# Fitting a helical minibinder to CheW

An exposed β-sheet poses a mixed chemical problem. Greasy side chains sit among threonines, charged groups and stretches of open backbone, and a binder has to cover the surface while paying for the water it strips from polar atoms. This site on CheW from Cyanophyceae offered such a mixture across several strands and their neighboring loops.

Every effect on binding described here came from computation rather than experiment, as did every structure.

Target sequence: MLILLFYAGKDLYAIEGTHIVEVIPRVSLRKVQHVPEYMAGLFNYRGIILPVIDLCHLIQGTPSRSYLSTRIIIVKHPRQNESLKYLGLMAERVTETLSVSNADIKDSSIRVEDAPYLSGTIVDEKRIIQCIELERLFSDERYACLLMVE

Starting binder sequence: QFTIEEIMEEMKIYKKFINRLLELLREAIEEDDDDDDNDEEEILILKFIREFDSSQMYLYKLFKKAQNQ

The predicted pose of the binder on its target:
Amino acid sequence: MLILLFYAGKDLYAIEGTHIVEVIPRVSLRKVQHVPEYMAGLFNYRGIILPVIDLCHLIQGTPSRSYLSTRIIIVKHPRQNESLKYLGLMAERVTETLSVSNADIKDSSIRVEDAPYLSGTIVDEKRIIQCIELERLFSDERYACLLMVE
Amino acid sequence: QFTIEEIMEEMKIYKKFINRLLELLREAIEEDDDDDDNDEEEILILKFIREFDSSQMYLYKLFKKAQNQ
Repeated sequence: MLILLFYAGKDLYAIEGTHIVEVIPRVSLRKVQHVPEYMAGLFNYRGIILPVIDLCHLIQGTPSRSYLSTRIIIVKHPRQNESLKYLGLMAERVTETLSVSNADIKDSSIRVEDAPYLSGTIVDEKRIIQCIELERLFSDERYACLLMVE
Repeated sequence: QFTIEEIMEEMKIYKKFINRLLELLREAIEEDDDDDDNDEEEILILKFIREFDSSQMYLYKLFKKAQNQ
């Protein structure tokens, strides 16, 4: 399977490419009140209003930097019956892919209660890559109301 | 705003990324015995090449604007 890599701080993360709709440049976002700090805002993606999570802010506690390689990864819900739900993921240095097998992904039994969206781990040469479990991002109650906005 | 040097560095990074995607595509084609799982990965690689090639064009436009200022 093809995975797309990105950074949060110095640490490397991955998203499975099959759930990626599009990777776009940073765009202006509409701020939303009374949501977690890592919610960067709302974006009108081709008539669909979707929330954008700043993954650097969510994972590392500091906002993404304004690099040219900072992108918004538009993803769809991994379940087929919910594939009309969209989410934007802002991440740094979105400039690398790997082809991996499921056997290369080690089940991360690391119970990080503050980061349930981190699932599997891949070791690529000397780099440790943590996989993002998209379903956990879509099911988070702290911003579930934003995912129902059209 | 971005400097010319920052824009050029990003263009080099994206060029390397597209070249890597082309290598992955070539490897997937060479493993072509018949199947199925390779075809899905090939389609996804081609999708990324198309998407990130558009980003390279955007960076080139930024480079030209910065050069004219």

The 69-residue binder laid two helices and an N-terminal loop against the site. Each variant was made from the best design so far, called the reference, and compared with it. Mutations always refer to the binder.

## 1. I7F

The predicted grip of the I7F variant neither tightened nor loosened. Binder I7, in helix 1, only grazed target L68, so there was probably little to lose. The phenylalanine could not be placed reliably, and the starting design remained the reference.

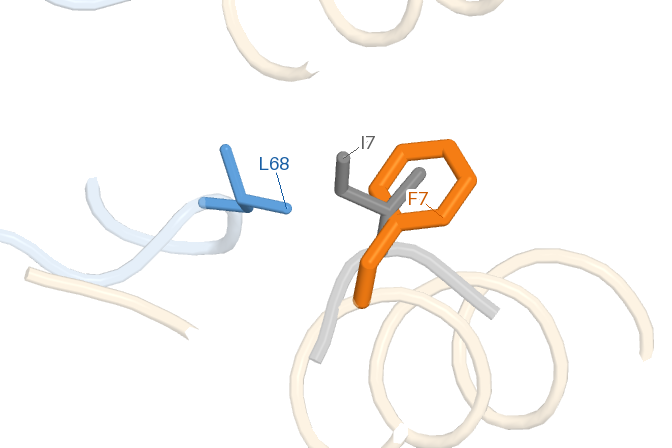
I7F beside target L68, with the old side chain in gray, the new one in orange and target residues in blue. In every panel, a dashed line is a polar contact in that particular model; the description keeps to bonds found in a majority of the models.

## 2. E10L

Scoring E10L suggested poorer binding. Binder E10, in helix 1, rested against target loop residues L68 and S69 and hydrogen-bonded to the S69 backbone. Leucine's position was uncertain, but its side chain cannot form that bond, which may explain the loss.

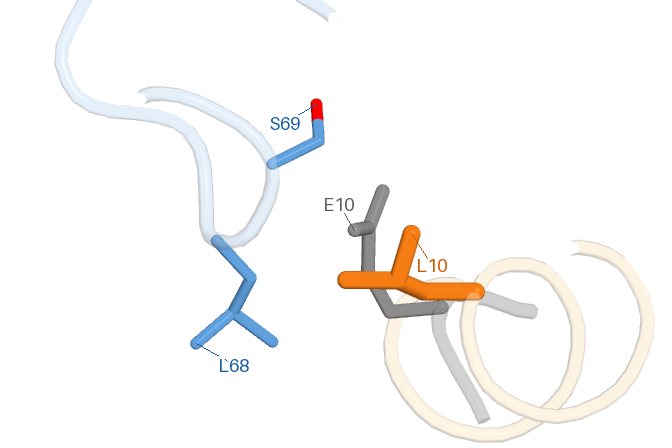
E10L with target L68 and S69.

## 3. I45V

The computed effect of I45V on binding was neutral. Binder I45, in helix 2, touched target L2. Valine is also branched and hydrophobic, so it may have been an adequate substitute, though its contacts were unresolved. The mutation was not kept.

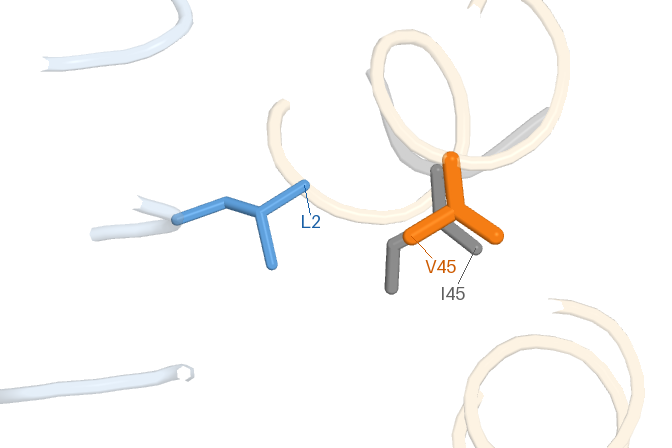
I45V next to target L2.

## 4. F52V

The modelled grip of the F52V variant loosened. The binder's F52 ring extended from helix 2 to V23 on a target strand. No dependable geometry emerged for valine, which may have been too short to fill the same space.

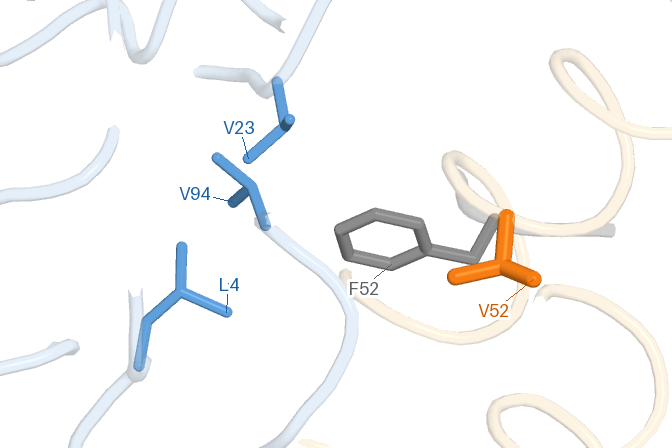
F52V with target L4, V23 and V94.

## 5. I7Q and F48I

Scoring I7Q with F48I pointed to weaker binding. Binder I7 had only brushed target L68, whereas binder F48, in helix 2, lay against target L2, I20 and T97. Losing that ring is a tempting explanation, but neither new side chain was placed with confidence, and their effects could not be separated.

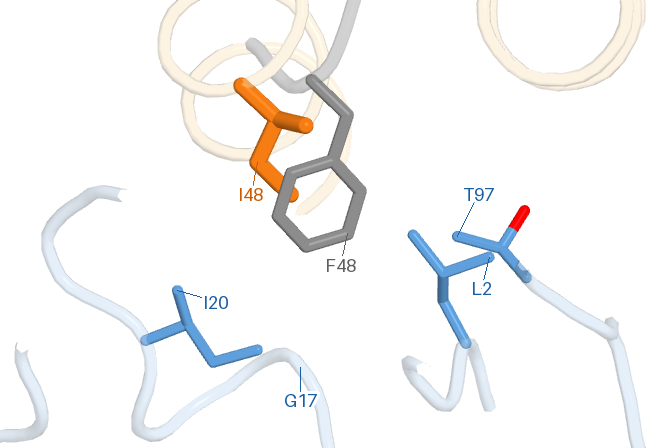
F48I among target L2, G17, I20 and T97.

## 6. F52M

The predicted effect of F52M on binding was detrimental. Methionine is longer and more flexible than valine, yet it too fell short of the ring that met target V23. Its placement was unclear, but the two results suggested that phenylalanine's bulk or flat shape mattered here.

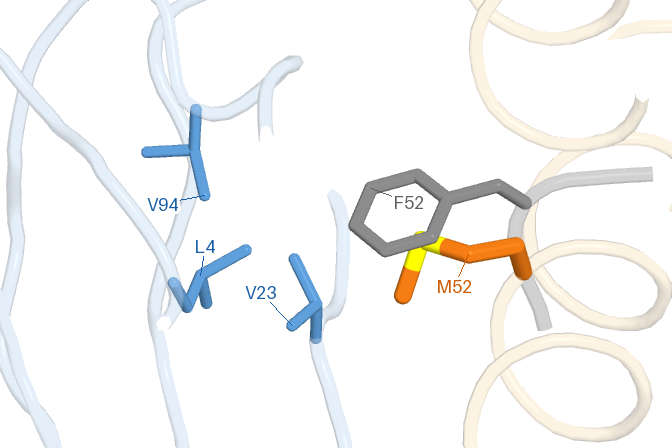
F52M with target L4, V23 and V94.

## 7. E10F

With E10F, the computed grip slackened. Like leucine, phenylalanine cannot reproduce glutamate's hydrogen bond to the target S69 backbone. The ring's position was uncertain, but binder position 10 appeared to prefer a polar side chain despite its greasy neighbor, target L68.

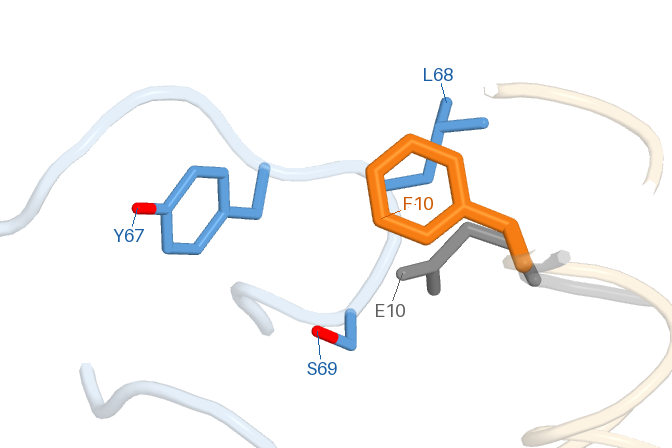
E10F overlaid on the earlier design's pose, with target Y67, L68 and S69.

## 8. K47Y

Scoring K47Y indicated poorer binding. Binder K47, in helix 2, hydrogen-bonded to the backbone of target I20 and V21. Lysine's flexible chain and ammonium tip suit exposed carbonyl oxygens, and a stiff tyrosine probably could not reach them in the same way, although its own contacts were not established.

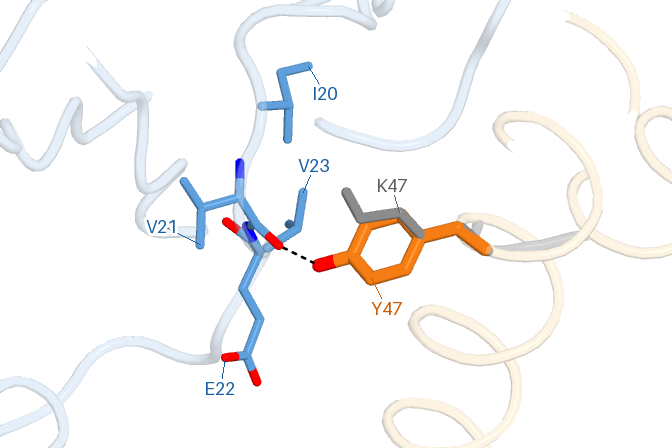
K47Y alongside target I20, V21, E22 and V23.

## 9. F17L

The modelled effect of F17L on binding was neutral. From helix 1, leucine covered target T95, E96 and T97 just as phenylalanine had, while binder F48 lost touch with target T97. This fairly polar stretch did not seem to need an aromatic partner. The reference stayed unchanged.

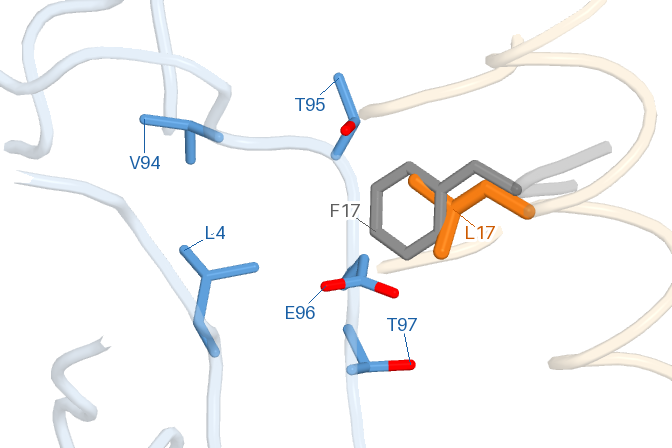
F17L with target residues including T95, E96 and T97.

## 10. E41T

The predicted grip of the E41T variant was about the same as that of the reference. Binder E41, in helix 2, had hydrogen-bonded to target S99. Whether the shorter threonine did so was unknown, so the bond may have been either replaceable or of little value. Glutamate stayed.

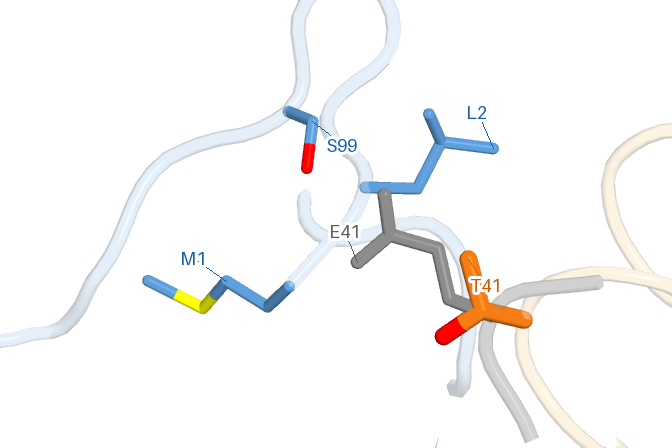
E41T near target M1, L2 and S99.

## 11. F48Y and E51R

Scoring F48Y with E51R suggested weaker binding. The first added a hydroxyl to the ring facing target L2, I20 and T97. The second reversed the charge of a helix 2 residue touching target E22. Arginine might seem a natural partner for that glutamate, but without reliable geometry or single mutants, the loss could not be assigned to either change.

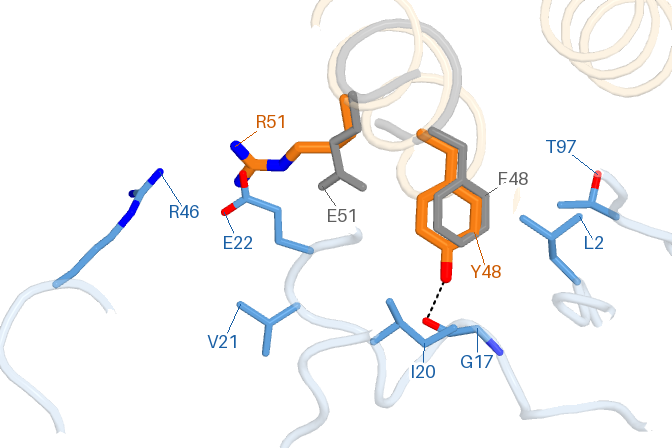
F48Y and E51R with target residues including L2, I20, E22, R46 and T97.

## 12. Y14D and E51Y

The computed effect of Y14D with E51Y on binding was unfavorable. Binder Y14, in helix 1, had hydrogen-bonded to target R71 and leaned on target R71 and T95, while binder E51 met target E22. Neither replacement could be located confidently, so the contacts left this result unexplained.

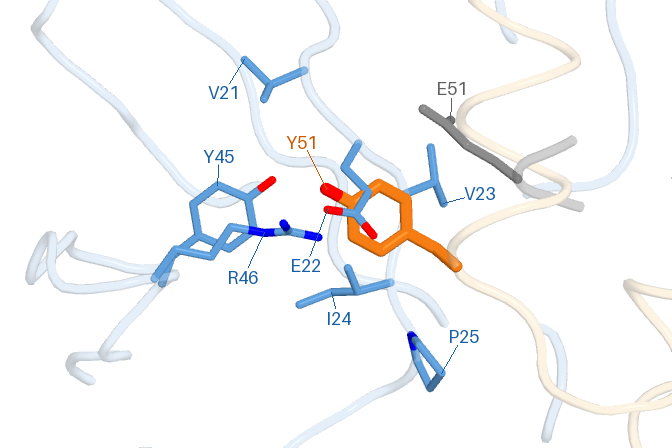
E51Y overlaid on the earlier design's pose, with target residues including E22, V23, Y45 and R46.

## 13. Y14T

The predicted grip of the Y14T variant tightened. Threonine only skimmed target R71, giving up tyrosine's hydrogen bond and packing. However, binder E10 now formed a salt bridge with that arginine, and binder F52 settled against it too. Removing the bulky ring plausibly opened target R71 to better partners.

Binder E10 lost its bond to the target S69 backbone, and binder L44 lost contact with target T18. Y14T became the reference.

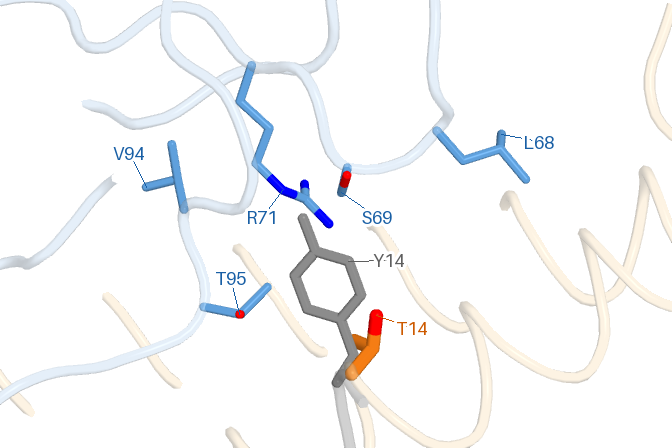
Y14T with target L68, S69, R71, V94 and T95.

## 14. E51I

Scoring E51I suggested better binding. In the reference, binder E51 hydrogen-bonded to the target V23 backbone but held its negative charge close to target E22. Isoleucine gave up the bond and nestled against both target residues, probably relieving repulsion while adding hydrophobic contact.

Elsewhere, binder F2 and I7 gained contacts with target S66 and L68, respectively, while binder I45 and F52 lost theirs with target L2 and V23. E51I joined Y14T in the reference.

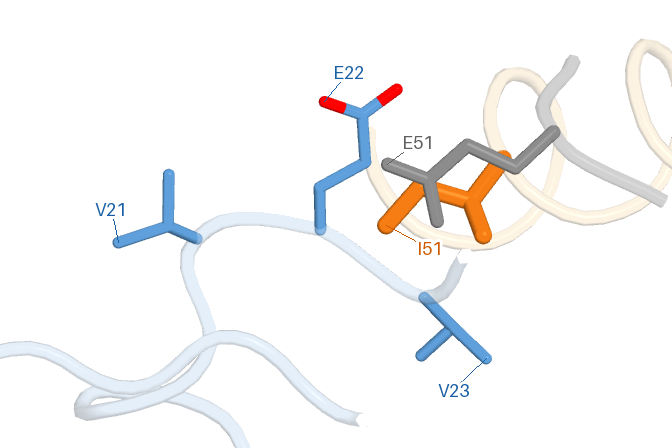
E51I beside target V21, E22 and V23.

## 15. S55I

The predicted effect of S55I on binding was strongly favorable. Binder S55, in helix 2, had hydrogen-bonded to target R71, whereas isoleucine pressed against both target V23 and R71. Arginine has a hydrocarbon stem beneath its charged tip, and with valine it can form a patch that a branched hydrophobe likely covers better than serine does.

Binder L44 also regained target T18, binder K47 bonded to the target G17 backbone, and binder R50 formed a salt bridge with target E22. Binder F17, K47 and L59 lost packing against target T97, V21 and L68, respectively. S55I was carried forward.

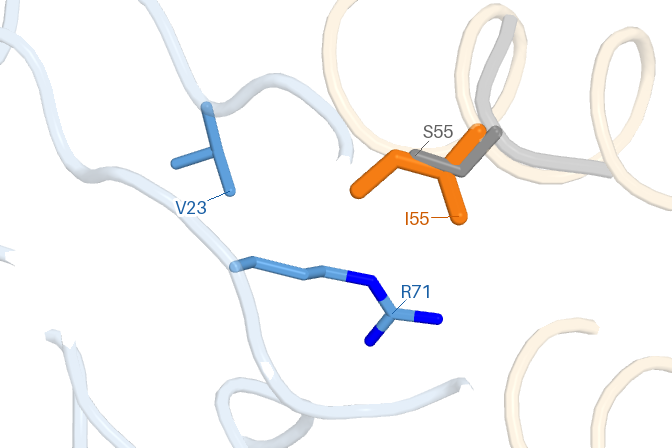
S55I with target V23 and R71.

## 16. F2W and L44T

The modelled grip of the variant with F2W and L44T loosened sharply. Binder F2, in the N-terminal loop, had lain against target Y67 and L68, and binder L44, in helix 2, had covered target L2, G17 and T18. Either the larger ring or the smaller, more polar threonine could have been responsible, and neither had a trustworthy placement. Both were discarded.

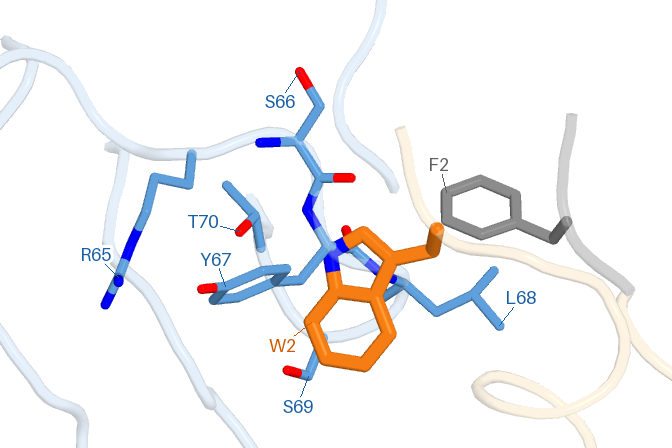
F2W overlaid on the earlier design's pose, with target residues R65 through T70.

## 17. F17T and F48M

Scoring F17T with F48M pointed to stronger binding. Binder F17 had rested on target T95 and E96, and threonine instead hydrogen-bonded to the T95 backbone. Binder F48 had spanned target L2, L4, G17, I20 and T97, of which methionine kept L2 and L4. Binder L59 also recovered its contact with target L68.

A hydroxyl suits exposed backbone, and a flexible hydrophobe can mold itself to leucines, so either mutation or both may have helped. They entered the reference together.

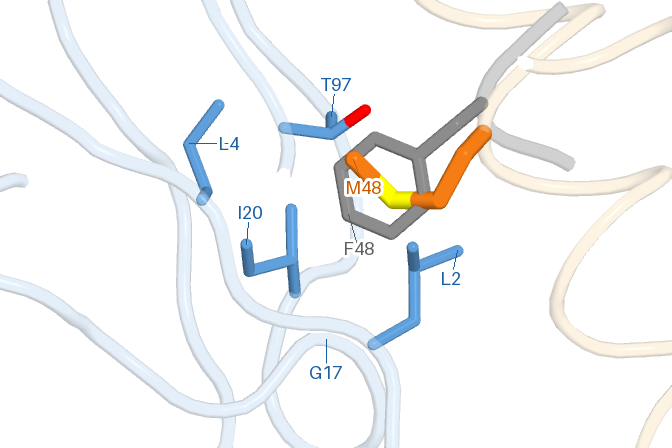
F48M among target L2, L4, G17, I20 and T97.

## 18. L44T

The computed effect of L44T alone on binding was severely detrimental. Threonine's position was uncertain, but it probably lacked the reach and hydrophobic surface with which leucine covered target L2, G17 and T18. This mutation could therefore account for the loss in variant 16, although that did not show F2W to be harmless. Leucine was retained.

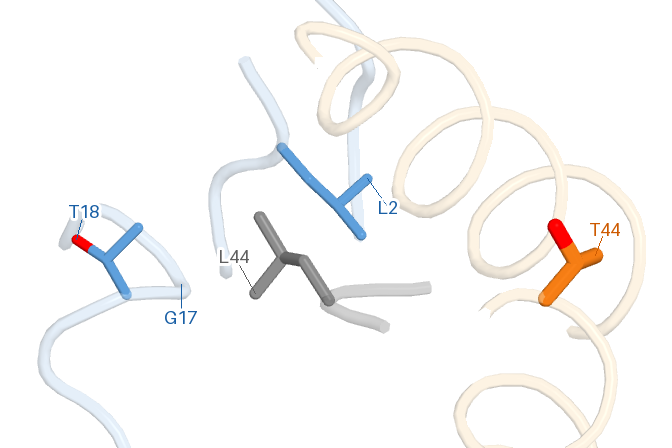
L44T overlaid on the earlier design's pose, with target L2, G17 and T18.

## The resulting design

The best design came from variant 17 and carried Y14T, F17T, F48M, E51I and S55I. It was predicted to bind far better than the start, and its interface was modelled with confidence.

Final binder sequence: QFTIEEIMEEMKITKKTINRLLELLREAIEEDDDDDDNDEEEILILKMIRIFDSIQMYLYKLFKKAQNQ

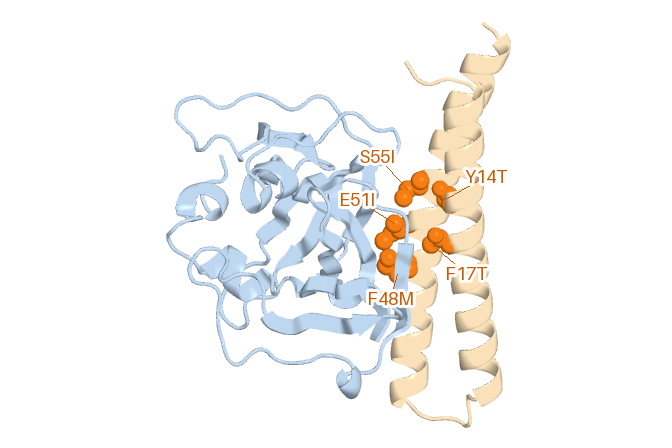
The final complex, with the target in pale blue, the binder in pale orange and side chains that differ from the start as orange spheres.

## What this target wants from a binder

The predictions favored a hydrophobic face on binder helix 2. That meant leucine at 44 over target L2, G17 and T18, isoleucine at 51 against target E22 and V23, and especially isoleucine at 55 against target V23 and R71. Phenylalanine was preferred at binder position 52, where it finally lay against target L4, T95 and T97.

Around that face, they favored polar side chains with specific partners: binder K47 for the backbone of target G17 and I20, and binder E10 for target R71, with a small threonine at binder position 14 apparently leaving room. Binder T17, bonded to the target T95 backbone, and binder M48, against target L2 and L4, were supported only as a pair. Binder positions 7, 41 and 45 each tolerated the one substitution tested there alone.

The predictions argued against shrinking binder L44 to threonine, trading binder F52 for smaller hydrophobes, replacing binder E10 or K47 with greasy or aromatic side chains, and leaving a negative charge at binder position 51 beside target E22.